The target is deoxyribonuclease NucA/NucB from Bacteroidales.

Target sequence: MKEVDADTHKVEVTISKSDYPETGQHIEDAIVSGKPDIVTIARDKAKQNRANSLRGIKTRPKLDRDEWPMAMFKEGGTNADIRHISASDNRGAGSAIGNALIDYPNGTKVKVIIKNR

Starting binder sequence: MKKYEYELDEYELEELKSFFKEALKQPPAKIKDLVIAFLMNMDEEETVAFGNALKELRRELGLEENEKAKEVLKQFKKVYKRMFGKEIELEEE

Predicted structure:
């Protein structure tokens, strides 16, 4: 995570596919398919977003239902891309993203960058 | 039967149990990371409901004096404060 002085966003978060291959690939694929890579923190919408995105999608042993954009972002919810990925990968990536963003308030604009190595 | 006053649905309760079970297996250094991963996608009201359910789950399992279970609740409260800027208010027993 780093703070930046850009018109479009304040914070950049980089996810390495070498560290989190399944989460990194999911986010990259979702962005390529048209989902945003600049997202806005909106924790007050998280429950509704998760309910909308995961409706009818069953849990599976050892897998998490990964969402891009994540439920904590305004852009999440009904239009989020959903993929079952290993729970270990998803929770590791979630911890990294969470640590980067936990102190930032609602309304913070975040750019997510996926790197291959 | 779980109390409807916490407003967790069956999937949310199952997620809490899965999270807690995993957290109890981890070394203390990883407990904070698991708590962050669990809470980062929650709103404030939802987080309070999960916190109350966590206290009840600890009691039901007889784990209130368990050091890892104490650390999980401690980190839960700390992460809430970082996310929402205030001390979490949980129901008393």
């Amino acid at each position: 995570m780093k703070e930046v002085d850009a018109d479009t966003h304040k914070v950049e978060v980089t996810i390495s596919k070498s560290d989190y291959p399944e989460t990194g690939q999911h986010i990259e694929d979702a962005i390529v398919s048209g989902k945003p890579d600049i997202v806005t923190i909106a924790r007050d919408k998280a429950k509704q977003n998760r309910a909308n995105s995961l409706r009818g999608i069953k849990t599976r042993p050892k897998l998490d239902r990964d969402e891009w954009p994540m439920a904590m972002f305004k852009e999440g919810g009904t239009n989020a891309d959903i993929r079952h990925i290993s729970a270990s990968d998803n929770r590791g990536a979630g911890s990294a993203i969470g640590n980067a963003l936990i102190d930032y308030p609602n309304g913070t604009k975040v750019k997510v960058i996926i790197k291959n190595r | 039967m779980k109390k409807y006053e916490y407003e967790l649905d069956e999937y949310e309760l199952e997620e809490l149990k899965s999270f807690f079970k995993e957290a109890l297996k981890q070394p203390p250094a990883k407990i904070k990371d698991l708590v962050i991963a669990f809470l980062m996608n929650m709103d404030e009201e939802e987080t309070v409901a999960f916190g109350n359910a966590l206290k009840e789950l600890r009691r039901e399992l007889g784990l209130e004096e368990n050091e890892k279970a104490k650390e999980v609740l401690k980190q839960f409260k700390k992460v809430y404060k970082r996310m929402f800027g205030k001390e979490i208010e949980l129901e008393e027993e």

All structures here are predicted, and every effect on binding is computed from them rather than measured.

## Design 1: R82V

The R82V form is predicted to perform far worse than the running best, which is the starting binder. In the binder's fifth helix, R82 rests against target I102 and forms a salt bridge with target D103. With valine, no reliable complex emerges, plausibly because it has neither the reach nor the charge of arginine.

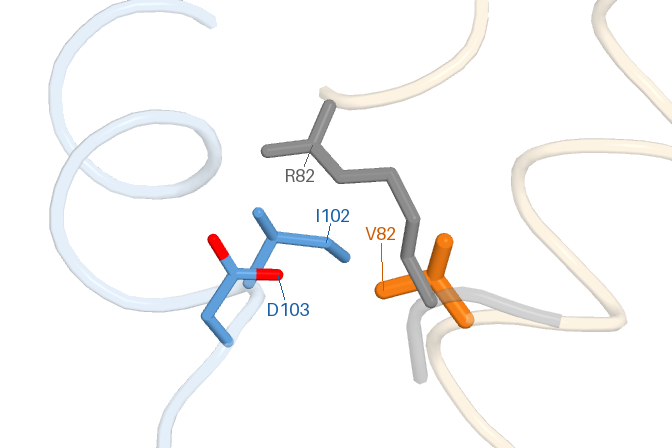
R82V beside target I102 and D103, with the old side chain gray, the new one orange and target residues blue. Dashes in these pictures mark polar contacts in a single prediction; the description keeps to bonds found in a majority of the models.

## Design 2: E7Y

The binder bearing E7Y is expected to perform like the running best, which stays unchanged. Neither glutamate nor tyrosine makes a lasting target contact from this first-helix position, so the interface probably has little to gain or lose.

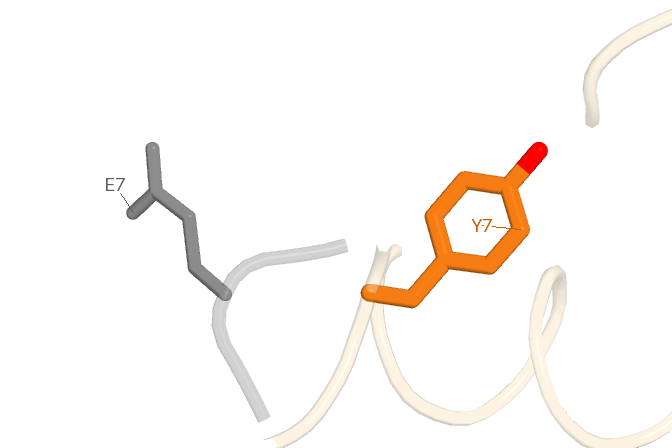
E7Y, with the old binder laid onto the new pose and no target residue near enough to draw.

## Design 3: M42D

For M42D, the prediction is greatly impaired binding. Binder loop residue M42 only grazes target R43 and A46, yet with aspartate the binder cannot be placed with confidence. Such light contacts do not explain so large a loss.

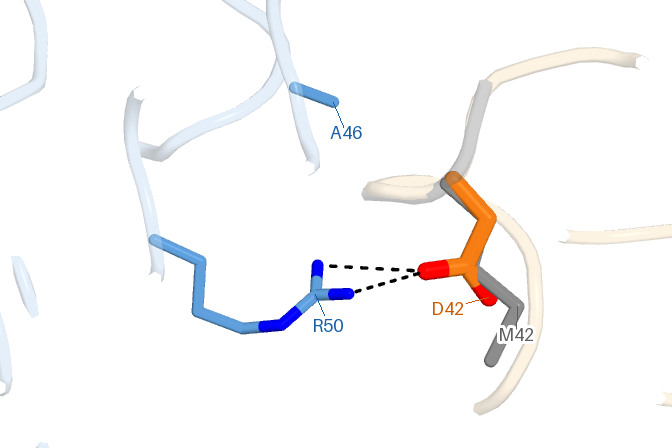
M42D with target A46 and R50.

## Design 4: M40I

In the M40I variant, the modelled interaction is greatly strengthened. From the binder's third helix, methionine lies against target M70, G94 and G98; isoleucine keeps G98 and trades the others for M72 and I102. Its branched, less flexible side chain may fit this nonpolar patch more snugly. M40I is carried forward.

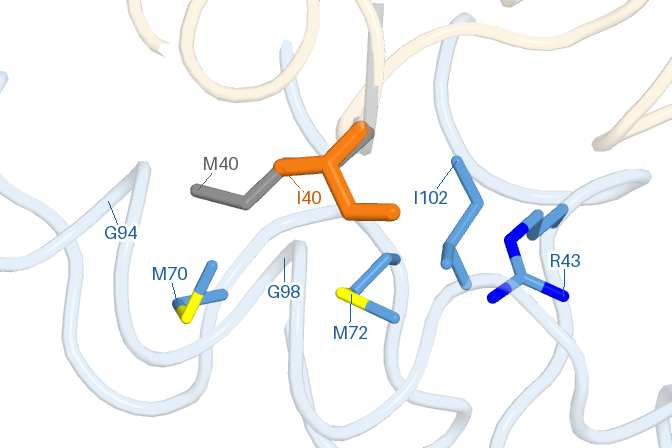
M40I among target R43, M70, M72, G94, G98 and I102.

## Design 5: Y11N

With Y11N in place, predicted engagement of the target is worse than for the running best. Y11, in the binder's second helix, leans on target K58 and T59, whereas asparagine here only brushes T59. The likely cost is losing the ring's broad contact with nothing in return.

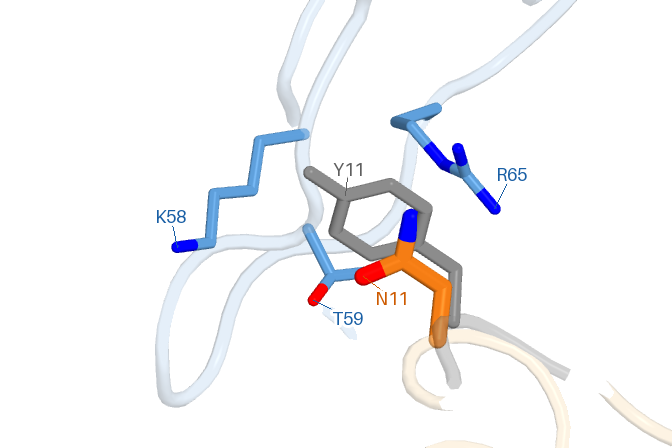
Y11N near target K58, T59 and R65.

## Design 6: A37S

The A37S form is computed to be on a par with the running best and is not kept. Both small side chains sit against target R91, G94 and S95 from the binder's third helix, suggesting room for a hydroxyl. A salt bridge appears between binder E12 and target R50 without a net benefit.

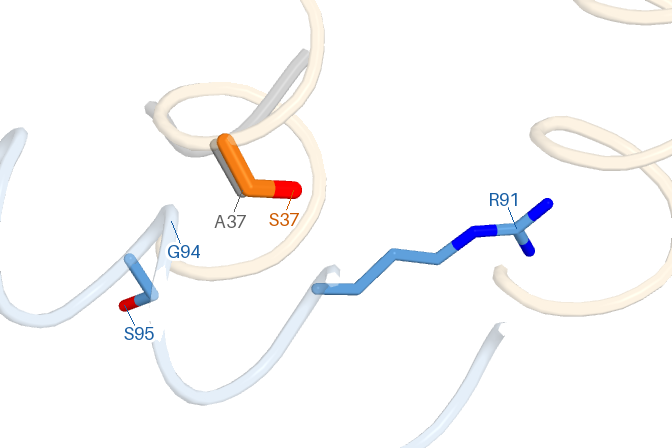
A37S with target R91, G94 and S95.

## Design 7: I36F

The binder bearing I36F is predicted to fall far short of the running best. I36, in the binder's third helix, meets target G98 and I102, while phenylalanine yields no dependable bound arrangement. Glycine lets helices approach closely, and the ring may be too bulky for that gap.

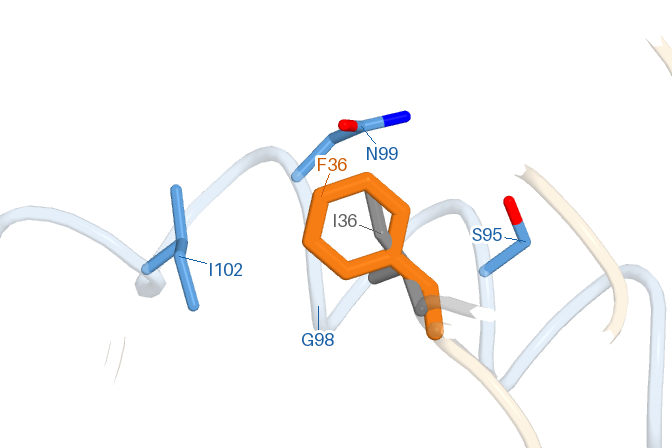
I36F with target S95, G98, N99 and I102.

## Design 8: N41L

For N41L, the computed result is severely impaired binding. Binder loop residue N41 touches target M70 and A71 and hydrogen-bonds to the backbone of target M72. Leucine touches M70 and M72 and retains the main-chain bond to target R50, but its side chain cannot hydrogen-bond, a likely source of the loss. Elsewhere, the binder's second helix loses contacts with target K58, R65 and R91.

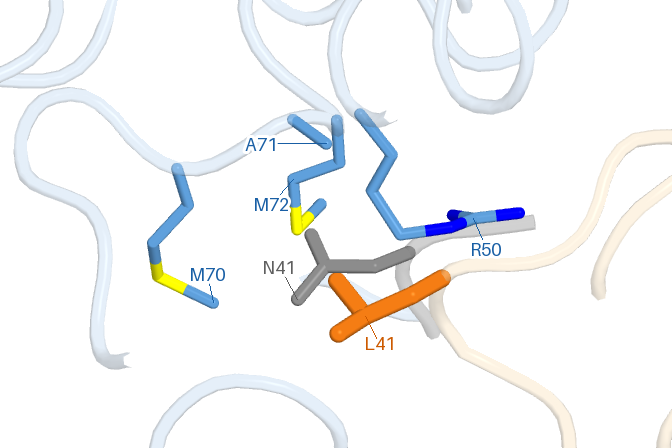
N41L among target R50, M70, A71 and M72.

## Design 9: D33L

In the D33L variant, the predicted interaction is much weakened. D33, in the binder's third helix, hydrogen-bonds to target N99; leucine offers only a backbone bond to target S95. Binder Y11, E15 and L34 also lose contacts with target K58, R65 and R91, respectively, so the polar side chain may help seat the whole binder.

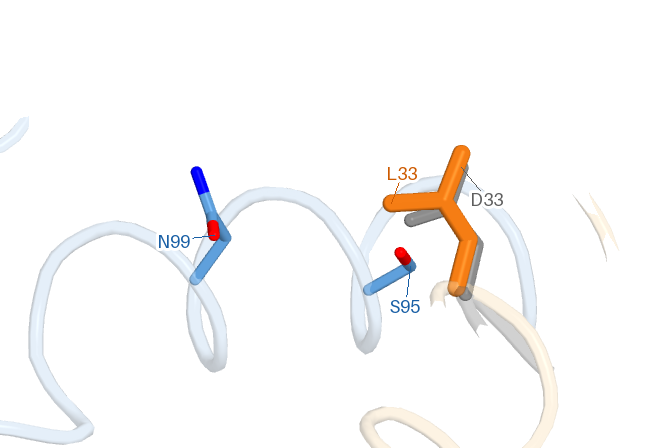
D33L beside target S95 and N99.

## Design 10: E46S

With E46S in place, the target is expected to be engaged better than by the running best. In the binder's fourth helix, glutamate lies against target K47 and forms a salt bridge with target R50. Serine hydrogen-bonds to R50 instead, and binder M42 settles against that arginine, although binder I36 loses touch with target I102. The smaller residue may allow a closer fit around R50. E46S joins M40I in the running best.

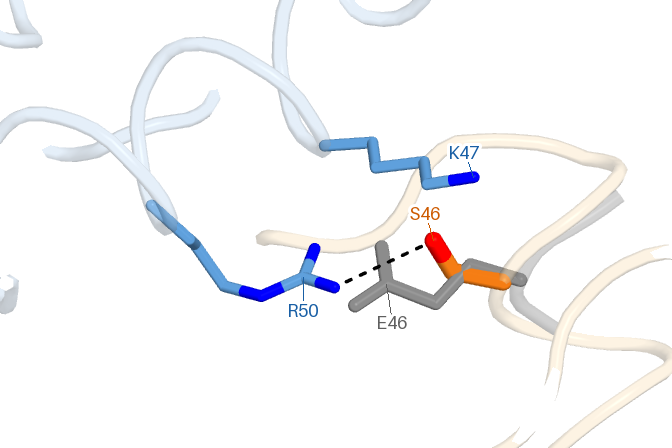
E46S with target K47 and R50.

## Design 11: R82G

The R82G form performs far worse than the running best in the prediction. Glycine scarcely reaches target I102 and D103, and the salt bridge is gone. The binder's second helix also loses contacts with target K58, R65 and R91. New contacts, from binder Y11 to target R65 and binder F84 to target R43, apparently cannot compensate.

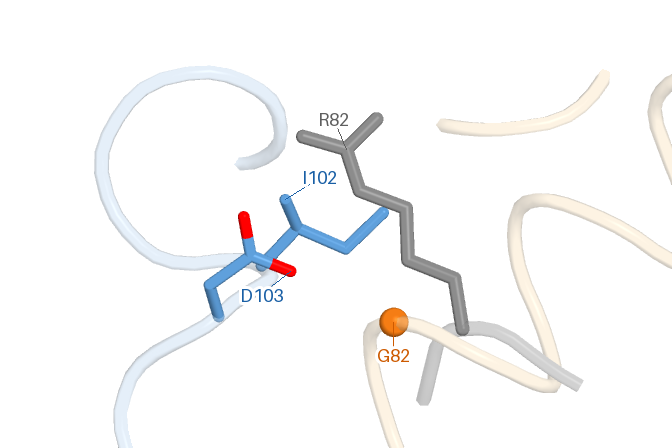
R82G beside target I102 and D103.

## Design 12: I36P

The binder bearing I36P is computed to underperform the running best by a wide margin. Isoleucine rests on target G98, but proline leaves the binder without a convincing placement. Lacking a backbone amide hydrogen, proline probably distorts the binder's third helix.

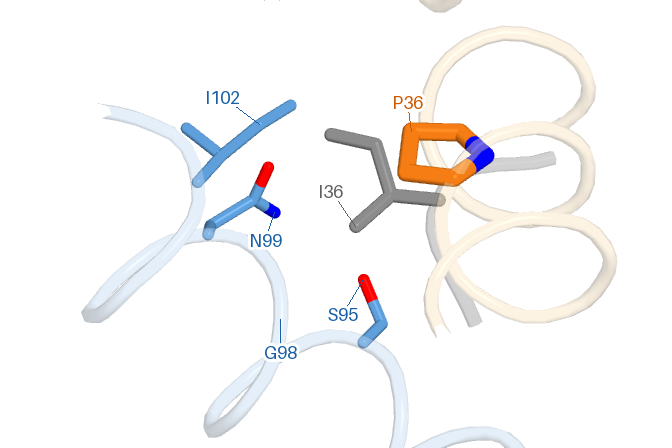
I36P with target S95, G98, N99 and I102.

## Design 13: F19Y

For F19Y, the prediction is improved binding. F19, in the binder's second helix, only skims target R91, whereas tyrosine lies against it. Aromatic rings pair well with arginine, and the added hydroxyl may suit these polar surroundings. F19Y is carried forward with M40I and E46S.

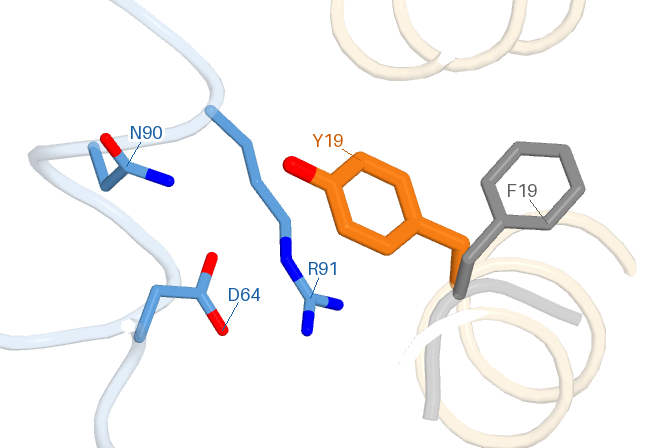
F19Y near target D64, N90 and R91.

## Design 14: Y11N

In this Y11N variant, the modelled interaction is preserved, and the running best stays as it is. Asparagine now keeps tyrosine's contacts with target K58 and T59 and hydrogen-bonds to T59, including its backbone. These bonds, absent in design 5, may make up for the ring. The same replacement can thus fare differently once other positions have changed.

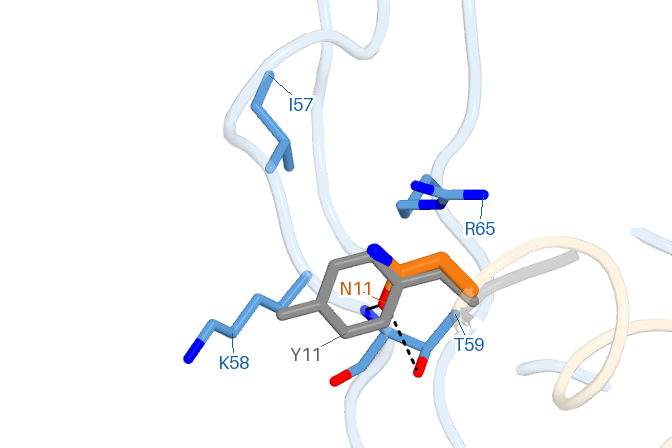
Y11N near target I57, K58, T59 and R65.

## Design 15: I36L

With I36L in place, predicted engagement matches that of the running best, and the replacement is not kept. Binder I36 at this stage touches target G98 and I102; leucine touches G98 and N99, while binder I40 loses I102. An aliphatic side chain of the same size seems acceptable.

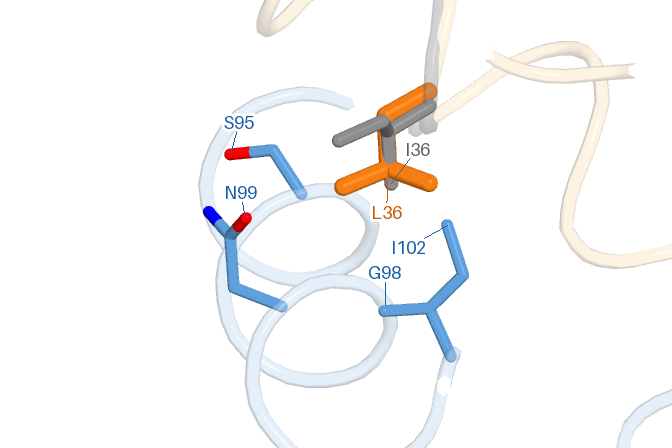
I36L with target S95, G98, N99 and I102.

## Design 16: D43S

The D43S form is expected to perform on a par with the running best and is set aside. Binder loop residue D43 lies against target D44 and K47, while serine only brushes target R43, A46 and K47. Binder N41 and S46 lose their hydrogen bonds to target R50, but binder E15 gains a salt bridge to it and binder E45 meets target K47. These changes may cancel out.

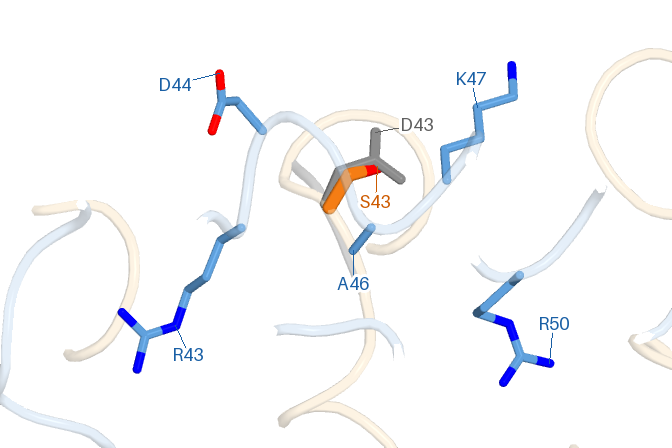
D43S among target R43, D44, A46, K47 and R50.

## Design 17: I36V

The binder bearing I36V is predicted to perform like the running best, so isoleucine stays. Like leucine, valine keeps target G98 and exchanges target I102 for N99, suggesting that a slightly smaller aliphatic residue also fits.

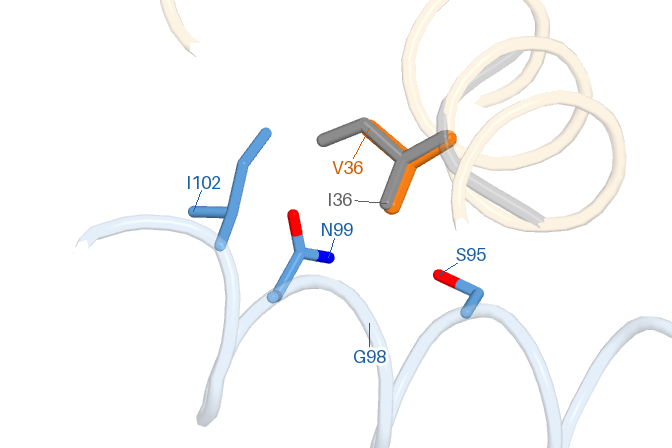
I36V with target S95, G98, N99 and I102.

## What the target wants

The best design overall is design 13, which carries F19Y, M40I and E46S and is predicted to bind far better than the starting binder.

Final sequence: MKKYEYELDEYELEELKSYFKEALKQPPAKIKDLVIAFLINMDEESTVAFGNALKELRRELGLEENEKAKEVLKQFKKVYKRMFGKEIELEEE

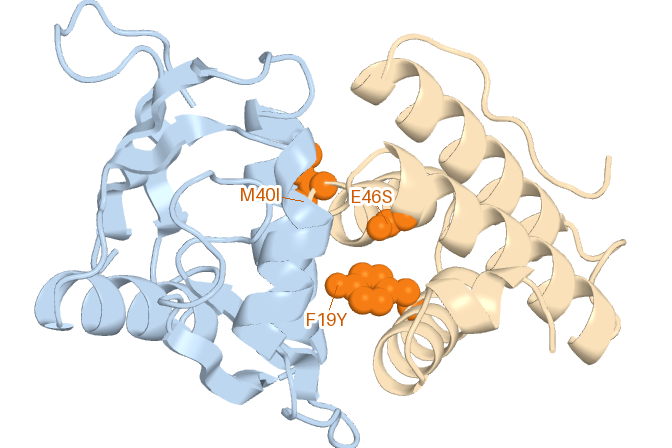
The final complex, with the target pale blue, the binder pale orange and side chains that differ from the start as orange spheres.

The predictions favor compact side chains where the binder's third helix meets target M72 and the helical face from G94 toward I102. That means isoleucine over methionine at binder position 40, alanine or serine at 37, and isoleucine, leucine or valine at 36.

Around this core, they favor specific polar partners: binder D33 for target S95 and N99, binder N41 for the target backbone at A71 and M72, and binder R82 for target D103. Near the target's arginines, they prefer tyrosine to phenylalanine at binder position 19, against R91, and serine to glutamate at 46, against R50, even at the cost of a salt bridge. Binder positions 7 and 43 tolerate the replacements tried, while tyrosine is the more dependable choice at 11.

The predictions argue against phenylalanine or proline at binder position 36, leucine in place of the hydrogen-bonding side chains at 33 and 41, aspartate at 42, and short, uncharged residues at 82.